Q: The target is ferrous iron transport protein A from Arcobacteraceae: MCINDLDINKEAKIVEIYCDDILKNRFHSFGIFKNEKIVVTAKSIAKKTLEIKINQSKIALRSSEASKIKVEIC

The starting binder is an antibody Fv: VH: EVQLVESGGGLVQPGGSLRLSCAASGFTLSDFTMHWVRQAPGKGLEWVASILSPFDMTYYADSVKGRFTISADTSKNTAYLQMNSLRAEDTAVYYCARTGDDDDPYSFLRVEYWGQGTLVTVSS VL: DIQMTQSPSSLSASVGDRVTITCRASQSILGLVAWYQQKPGKAPKLLIYSTTTLQSGVPSRFSGSRSGTDFTLTISSLQPEDFATYYCQQADLNGMELTFGQGTKVEIK

Predicted complex (target, then binder):
């Protein structure tokens, strides 16, 4: 499943990131890596934007970015 | 059709206050980053403030920090810029702007839609 | 903080000329720059995003490129409607803080 499918405040572990190198570098700059714990803390009304918590930081991702991050529920 | 309509510009004395509005239609404002960008007469574009409203994420240019407040009312699909302690150098056309559509993962890095602008003149 | 320095500040050209505008970033965050066209009394219009991608409806005579921290907008054969001011722009990592170049005015020779 991708992080777009998570219920709000459900903790998950990142298992794969399938994207080009530019987007991968953006994710890595936020600390978004394989095996990290991630939580979706909010979604916009149309679910086009997600608020993510990782390593004590809150980050906004577009739905199209977030779909590249595959997770497993812990 | 995406539209952004700014209003609230006008003539104001130094030290005064003014509130700008950006009425959005054709999209849900809370799904996108909204920017205010200004342009002084005969000058270039200067970013002023940004909001991603459902997450209460707000950012300001150093030149306006502590004087300007960006906000949004999602029930009215409208963004606002409250401008206090106005100075002559705040004289500009103020544009409301929206980031790109969610069909591209980099849409947040650019402005795709601009309003017509509203003129603020700060003069004695 | 990021600074975007455009050159030249202005240029004069004739219809049919090849025009090149350069924007130097003090720091390239993702290597992604947008270019805007602005005509007097009008809002800016997005021409190119992600350094090289043309926005829908923009003529193919416009192109963008990058070399290191230098970003270039090229108009291969200038048309009468291309006389305008052009701005480059970069965003911070979150897309919340925008930095514009100072602009390049393209005028009729």
């Amino acid at each position: 499943m991708c992080i777009n499918d998570l219920d709000i405040n459900k903790e998950a572990k990142i298992v794969e990131i399938y994207c080009d190198d530019i987007l991968k570098n953006r994710f890595h700059s936020f600390g978004i890596f394989k095996n990290e714990k991630i939580v979706v803390t909010a979604k916009s009304i149309a679910k086009k934007t997600l608020e993510i918590k990782i390593n004590q930081s809150k980050i906004a991702l577009r739905s199209s970015e977030a779909s590249k991050i595959k997770v497993e529920i812990c | 059709e995406v539209q952004l309509v700014e209003s609230g510009g006008g003539l104001v004395q130094p030290g005064g206050s003014l509130r700008l509005s950006c009425a959005a239609s054709g999209f849900t404002l809370s799904d996108f980053t909204m920017h205010w960008v200004r342009q002084a007469p005969g000058k270039g574009l200067e970013w002023v403030a940004s909001i991603l409203s459902p997450f209460d994420m707000t950012y300001y240019a150093d030149s306006v920090k502590g004087r300007f407040t960006i906000s949004a009312d999602t029930s009215k699909n409208t963004a606002y810029l409250q401008m206090n302690s106005l100075r002559a150098e705040d004289t500009a056309v103020y544009y409301c702007a929206r980031t790109g559509d969610d069909d591209d993962p980099y849409s947040f890095l650019r402005v795709e839609y601009w309003g017509q602008g509203t003129l603020v003149t700060v003069s004695s | 903080d990021i600074q975007m320095t455009q050159s030249p500040s202005s240029l004069s050209a004739s219809v049919g000329d090849r025009v090149t505008i350069t924007c130097r970033a003090s720091q390239s965050i993702l290597g992604l720059v947008a270019w805007y066209q602005q005509k007097p009394g009008k809002a800016p219009k997005l021409l190119i995003y992600s350094t090289t991608t043309l926005q829908s409806g923009v003529p193919s005579r416009f192109s963008g490129s990058r070399s290191g921290t230098d970003f270039t907008l090229t108009i291969s054969s200038l048309q009468p409607e291309d006389f305008a001011t052009y701005y480059c722009q970069q965003a911070d990592l979150n897309g919340m803080e925008l930095t514009f170049g100072q602009g390049t005015k393209v005028e009729i020779k």

Where do they meet?

A: The site spans helices bearing Arg26 and Glu65, strands bearing Thr49 and Arg62, and a loop from Ser44 to Lys48. Target residues have no prefix, while H: and L: mark the antibody's heavy and light chains, each numbered sequentially. All structures and binding effects here are computed, not measured.

Q: The first round puts phenylalanine in place of H:Met57, which rests against Ile59 and Ala60. Does that favour binding or disfavour it?

A: Neither, the prediction suggests, so methionine stays. The ring touches the same residues, and either hydrophobic side chain seems adequate.

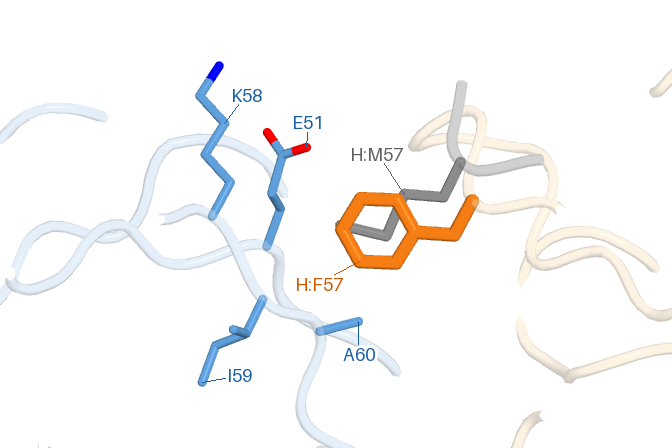
Phenylalanine (orange) in place of H:Met57 (gray), with target residues Glu51, Lys58, Ile59 and Ala60 (blue). In every panel, a dashed line is a polar contact in that particular model; the discussion ignores those that don't recur across predictions.

Q: H:Asp102 forms a salt bridge with Arg62, hydrogen-bonds to Ser64 and touches Lys48 and Ser63. Will the target be bound less tightly with valine in its place?

A: No, about equally tightly in the model, and aspartate stays. Valine loses the salt bridge but touches Lys48 and bonds to Ser64 through its own backbone, so the charge appears dispensable.

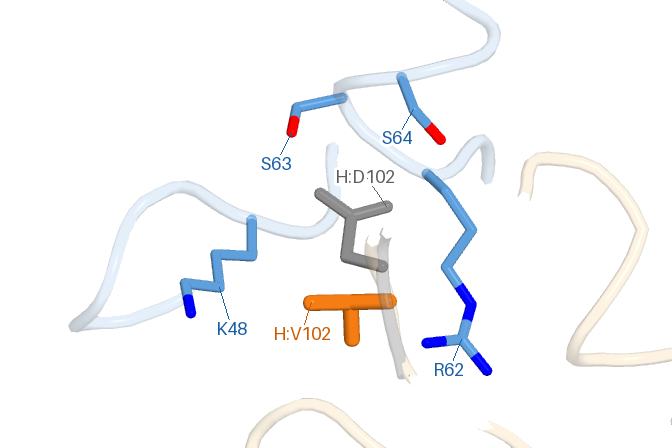
Valine in place of H:Asp102, with Lys48, Arg62, Ser63 and Ser64.

Q: Take tyrosine in place of H:Phe32, which leans on Arg62, and aspartate in place of H:Thr99, which has no steady target contact. Do they help or hurt?

A: They are predicted to help, and both enter the parent sequence, the best design so far, on which each round builds. H:Tyr32 meets Lys48, and H:Asp99 takes over the Arg62 salt bridge from H:Asp102. It may be a better-placed partner for that arginine, but neither substitution is tested alone.

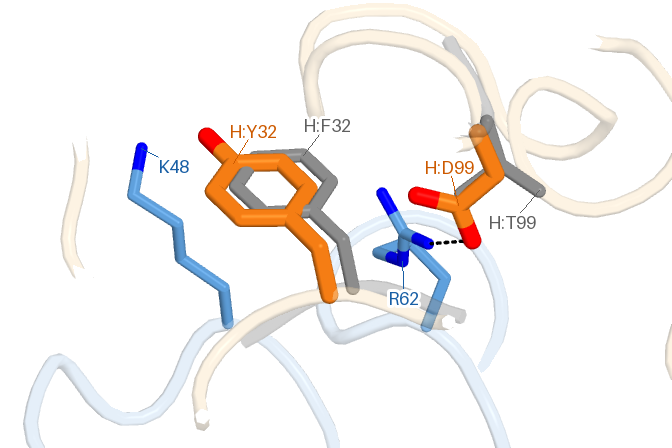
Tyrosine in place of H:Phe32 and aspartate in place of H:Thr99, with Lys48 and Arg62.

Q: H:Phe108 lies against Arg26 and Glu65, and L:Asn94 against Phe30. Briefly, what is the expected effect of tyrosine in place of H:Phe108 with lysine in place of L:Asn94?

A: They are expected to diminish binding and are dropped. Those contacts persist, and tyrosine adds a hydrogen bond to Arg26, so the contacts do not explain the loss.

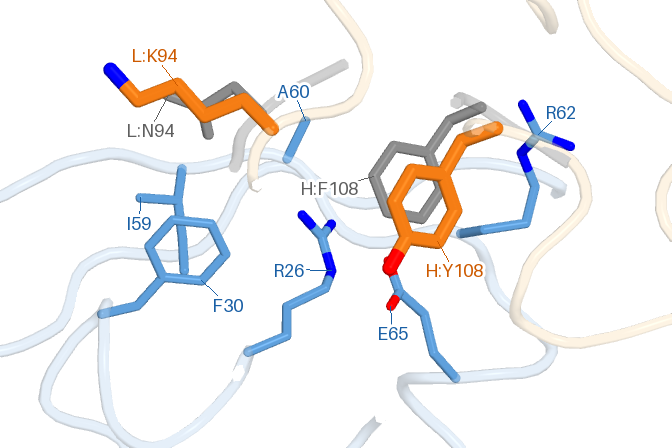
Tyrosine in place of H:Phe108 and lysine in place of L:Asn94, with Arg26, Phe30, Arg62 and Glu65.

Q: H:Asp31 hydrogen-bonds to Ser44, Thr49 and the backbone of Ile45 and Ala46, and touches Lys48. Does glutamate in its place favour binding or disfavour it?

A: It favours predicted binding and joins the parent sequence. Glutamate keeps those bonds, settles against Ser44 and also bonds to the Lys48 backbone. Its extra methylene probably lets the carboxylate sit better among the loop's backbone amides.

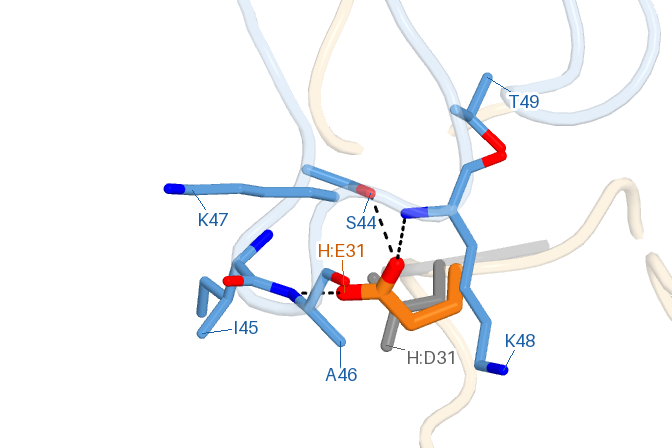
Glutamate in place of H:Asp31, with Ser44 through Thr49.

Q: Will the target be held less tightly with leucine in place of H:Phe108, the ring against Arg26 and Glu65?

A: Yes, less tightly, as modelled, so phenylalanine stays. Leucine contacts Leu61 and Arg62 instead. Losing a flat ring against Arg26 is a plausible cost, since aromatic faces pair well with arginine.

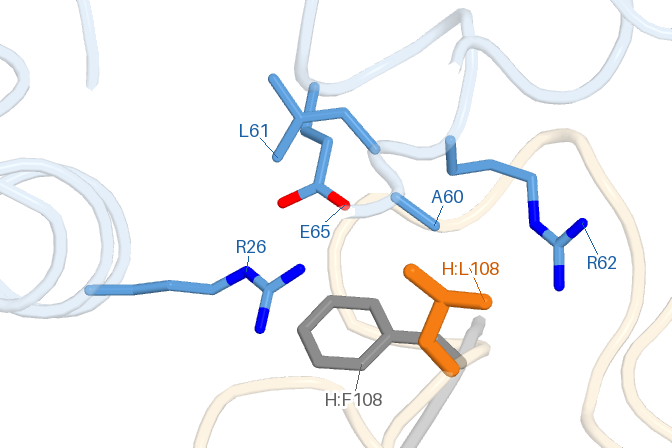
Leucine in place of H:Phe108, with Arg26, Leu61, Arg62 and Glu65.

Q: H:Tyr32 now touches Lys48 and Arg62, while L:Gly95 only grazes Arg26. Does methionine in place of H:Tyr32, with leucine in place of L:Gly95, help or hurt?

A: The pair hurts predicted binding badly and is discarded. Methionine loses Lys48 and scarcely reaches Arg62, while leucine finds no lasting contact. Either the lost ring or the lost flexibility of glycine could be responsible.

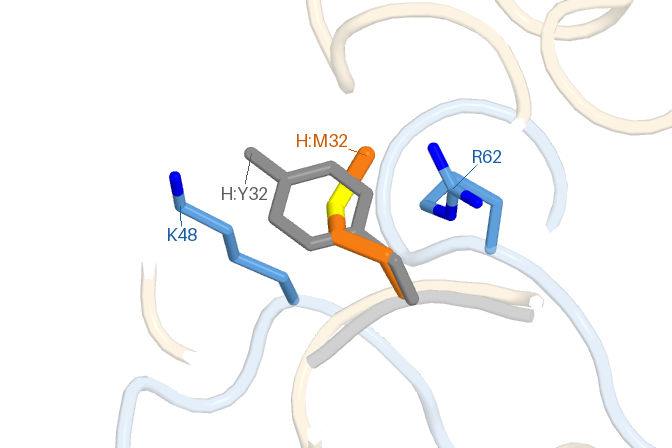
Methionine in place of H:Tyr32, with Lys48 and Arg62.

Q: L:Asn94 now just brushes Arg26 and Phe30. In short, what should threonine in its place do?

A: It is expected to have essentially no effect, and the parent sequence stands. Threonine's contacts are just as faint, suggesting that neither side chain contributes much.

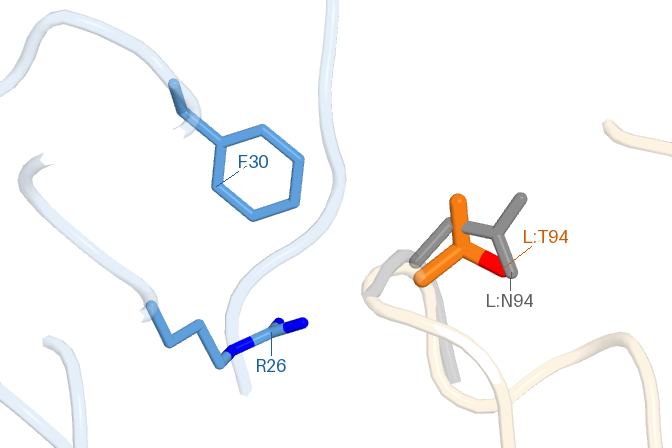
Threonine in place of L:Asn94, with Arg26 and Phe30.

Q: Consider glutamate in place of H:Ser107, which hardly reaches Arg62, and phenylalanine in place of L:Leu30, which rests on Arg26. Is binding favoured or disfavoured?

A: Strongly disfavoured in the prediction, so neither is kept. Glutamate gains a salt bridge to Arg62, and phenylalanine touches Ile22, Asn25 and Arg26. However, H:Glu31 loses its backbone bond to Thr49, and H:Pro105 leaves Glu65. The new contacts may disturb the fit elsewhere, though the size of the loss is unexplained.

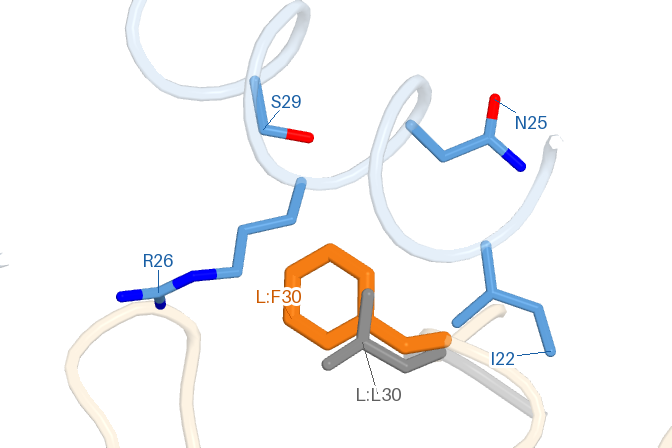
Phenylalanine in place of L:Leu30, with Ile22, Asn25, Arg26 and Ser29.

Q: H:Glu31 grips the target loop, while L:Leu93 touches Ser29 and bonds through its backbone to Arg26. Will binding be less tight with aspartate in place of H:Glu31 and alanine in place of L:Leu93?

A: Yes, it is computed to be less tight, and both are rejected. Aspartate misses the Lys48 backbone, and alanine keeps the Arg26 bond but loses Ser29. Undoing the earlier glutamate gain could explain this, leaving alanine's share uncertain.

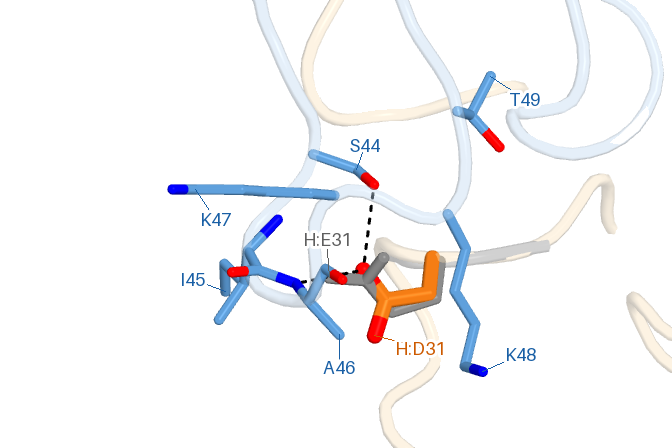
Aspartate in place of H:Glu31, with Ser44 through Thr49.

Q: Does it help or hurt to put arginine in place of H:Glu31, at that same loop, and alanine in place of H:Pro105, which touches Leu23 and Glu65?

A: It is predicted to hurt greatly, so the parent sequence is unchanged. The variant cannot be placed reliably on the target, leaving its contacts unknown. A long, positive side chain probably suits that loop poorly, but removing proline may matter too.

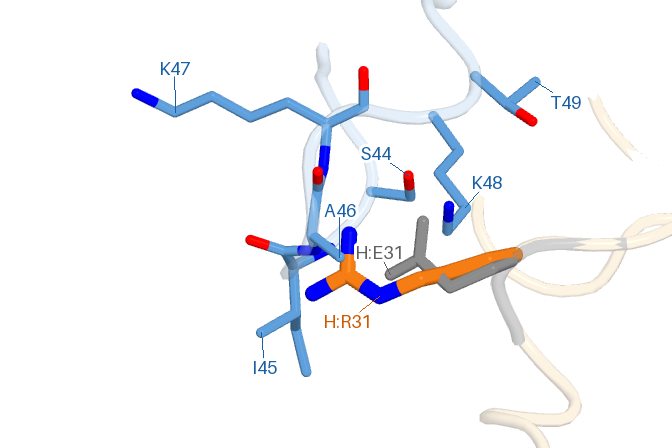
Arginine in place of H:Glu31, laid onto the parent's pose, with Ser44 through Thr49.

Q: What is the expected effect of a lone substitution at that loop contact, valine in place of H:Glu31?

A: It is expected to diminish binding sharply, so glutamate remains. Valine touches Lys48 and keeps the backbone bond to Thr49, but its side chain cannot form hydrogen bonds. Those to Ser44 and the loop backbone vanish, which likely explains the drop.

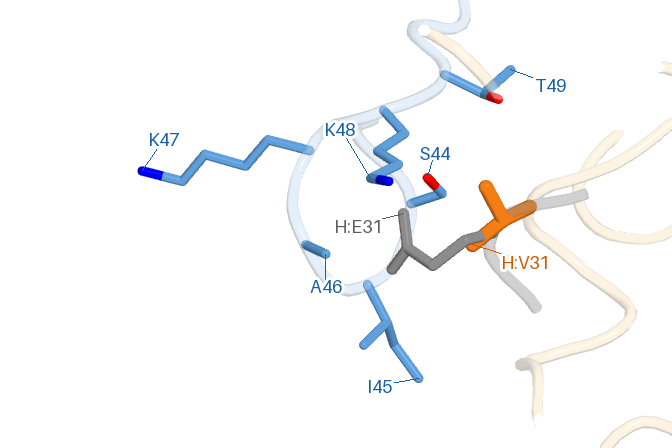
Valine in place of H:Glu31, with Ser44 through Thr49.

Q: H:Leu109 makes no consistent contact with the target. Does phenylalanine in its place favour binding or disfavour it?

A: It favours binding in the model and enters the parent sequence. The new ring lies against Arg26, while H:Phe108 leaves that arginine for Ala60, Leu61 and Arg62. The gain plausibly comes from the neighbouring rings covering both helix and strand.

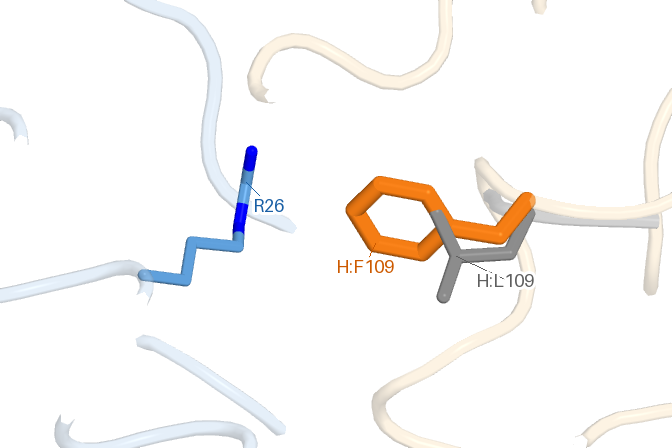
Phenylalanine in place of H:Leu109, with Arg26.

Q: H:Tyr32 now hydrogen-bonds to Lys48, and L:Leu30 touches Asn25 and Arg26. Will the target be bound less tightly with tryptophan in place of H:Tyr32 and arginine in place of L:Leu30?

A: Yes, far less tightly by prediction, and neither is carried forward. No dependable arrangement emerges to explain why. Tryptophan might be too bulky, or arginine might repel Arg26.

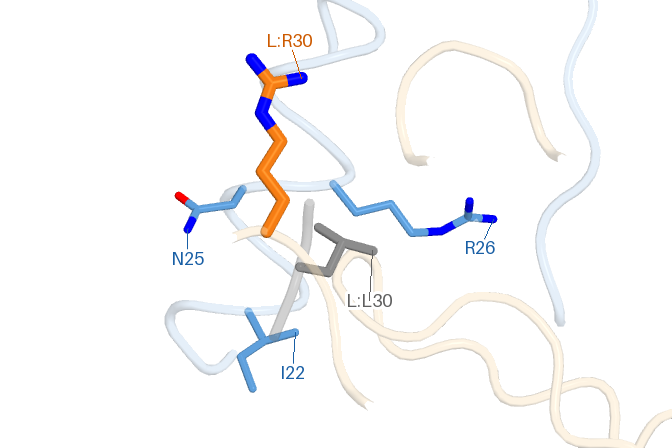
Arginine in place of L:Leu30, laid onto the parent's pose, with Ile22, Asn25 and Arg26.

Q: Does glutamate in place of H:Pro105, which now sits against Ser64, help or hurt?

A: It hurts computed binding severely, so proline stays. Glutamate touches Leu23 and Glu65, while H:Glu31 loses its hold on Lys48 and Arg62. Repulsion from Glu65, or a floppier antibody loop without proline, may be the cause.

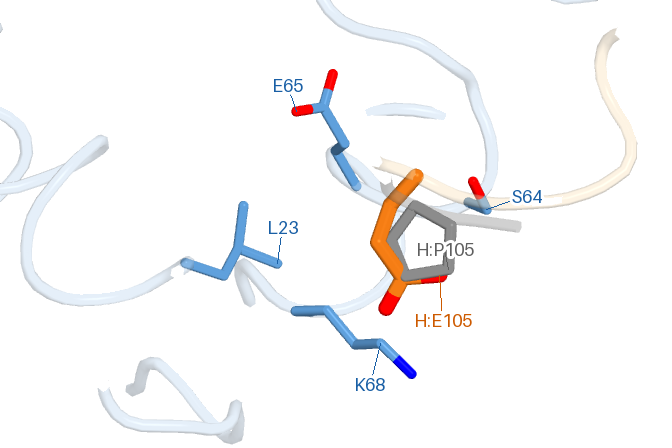
Glutamate in place of H:Pro105, with Leu23, Ser64, Glu65 and Lys68.

Q: Which design is best overall?

A: The one carrying H:Glu31, H:Tyr32, H:Asp99 and H:Phe109, predicted to bind far better than the start: VH: EVQLVESGGGLVQPGGSLRLSCAASGFTLSEYTMHWVRQAPGKGLEWVASILSPFDMTYYADSVKGRFTISADTSKNTAYLQMNSLRAEDTAVYYCARDGDDDDPYSFFRVEYWGQGTLVTVSS VL: DIQMTQSPSSLSASVGDRVTITCRASQSILGLVAWYQQKPGKAPKLLIYSTTTLQSGVPSRFSGSRSGTDFTLTISSLQPEDFATYYCQQADLNGMELTFGQGTKVEIK

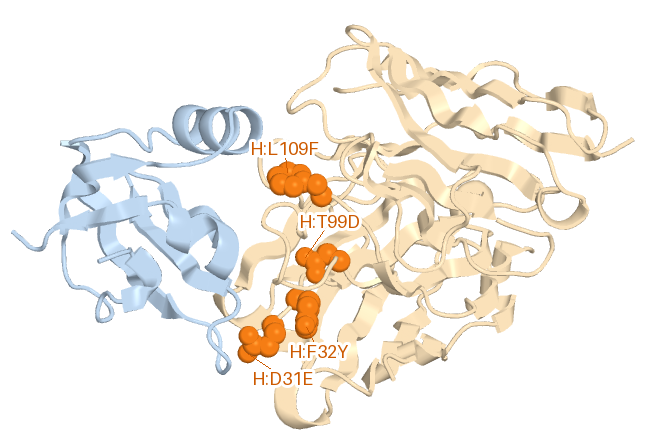
The final complex, with the target pale blue, the binder pale orange and side chains that differ from the start as orange spheres.

Q: What does this target want from a binder?

A: The predictions favour a carboxylate for the Ser44 to Lys48 loop, best supplied by H:Glu31, and phenyl rings at H:Phe108 and H:Phe109 to cover the Arg62 strand and Arg26. They also favour H:Tyr32 and H:Asp99 as a pair, offering Lys48 a hydrogen bond and Arg62 a salt bridge. Hydrophobic H:Phe55 and H:Met57 cover the strands, and H:Tyr106 meets Asp20, Ile22 and Leu23, though of these only the methionine is varied.

They disfavour valine in place of H:Glu31, leucine in place of H:Phe108 and glutamate in place of H:Pro105. Replacing H:Tyr32 or L:Leu30 also looks risky, on evidence from paired substitutions only. An added hydrogen bond or salt bridge does not by itself ensure better predicted binding.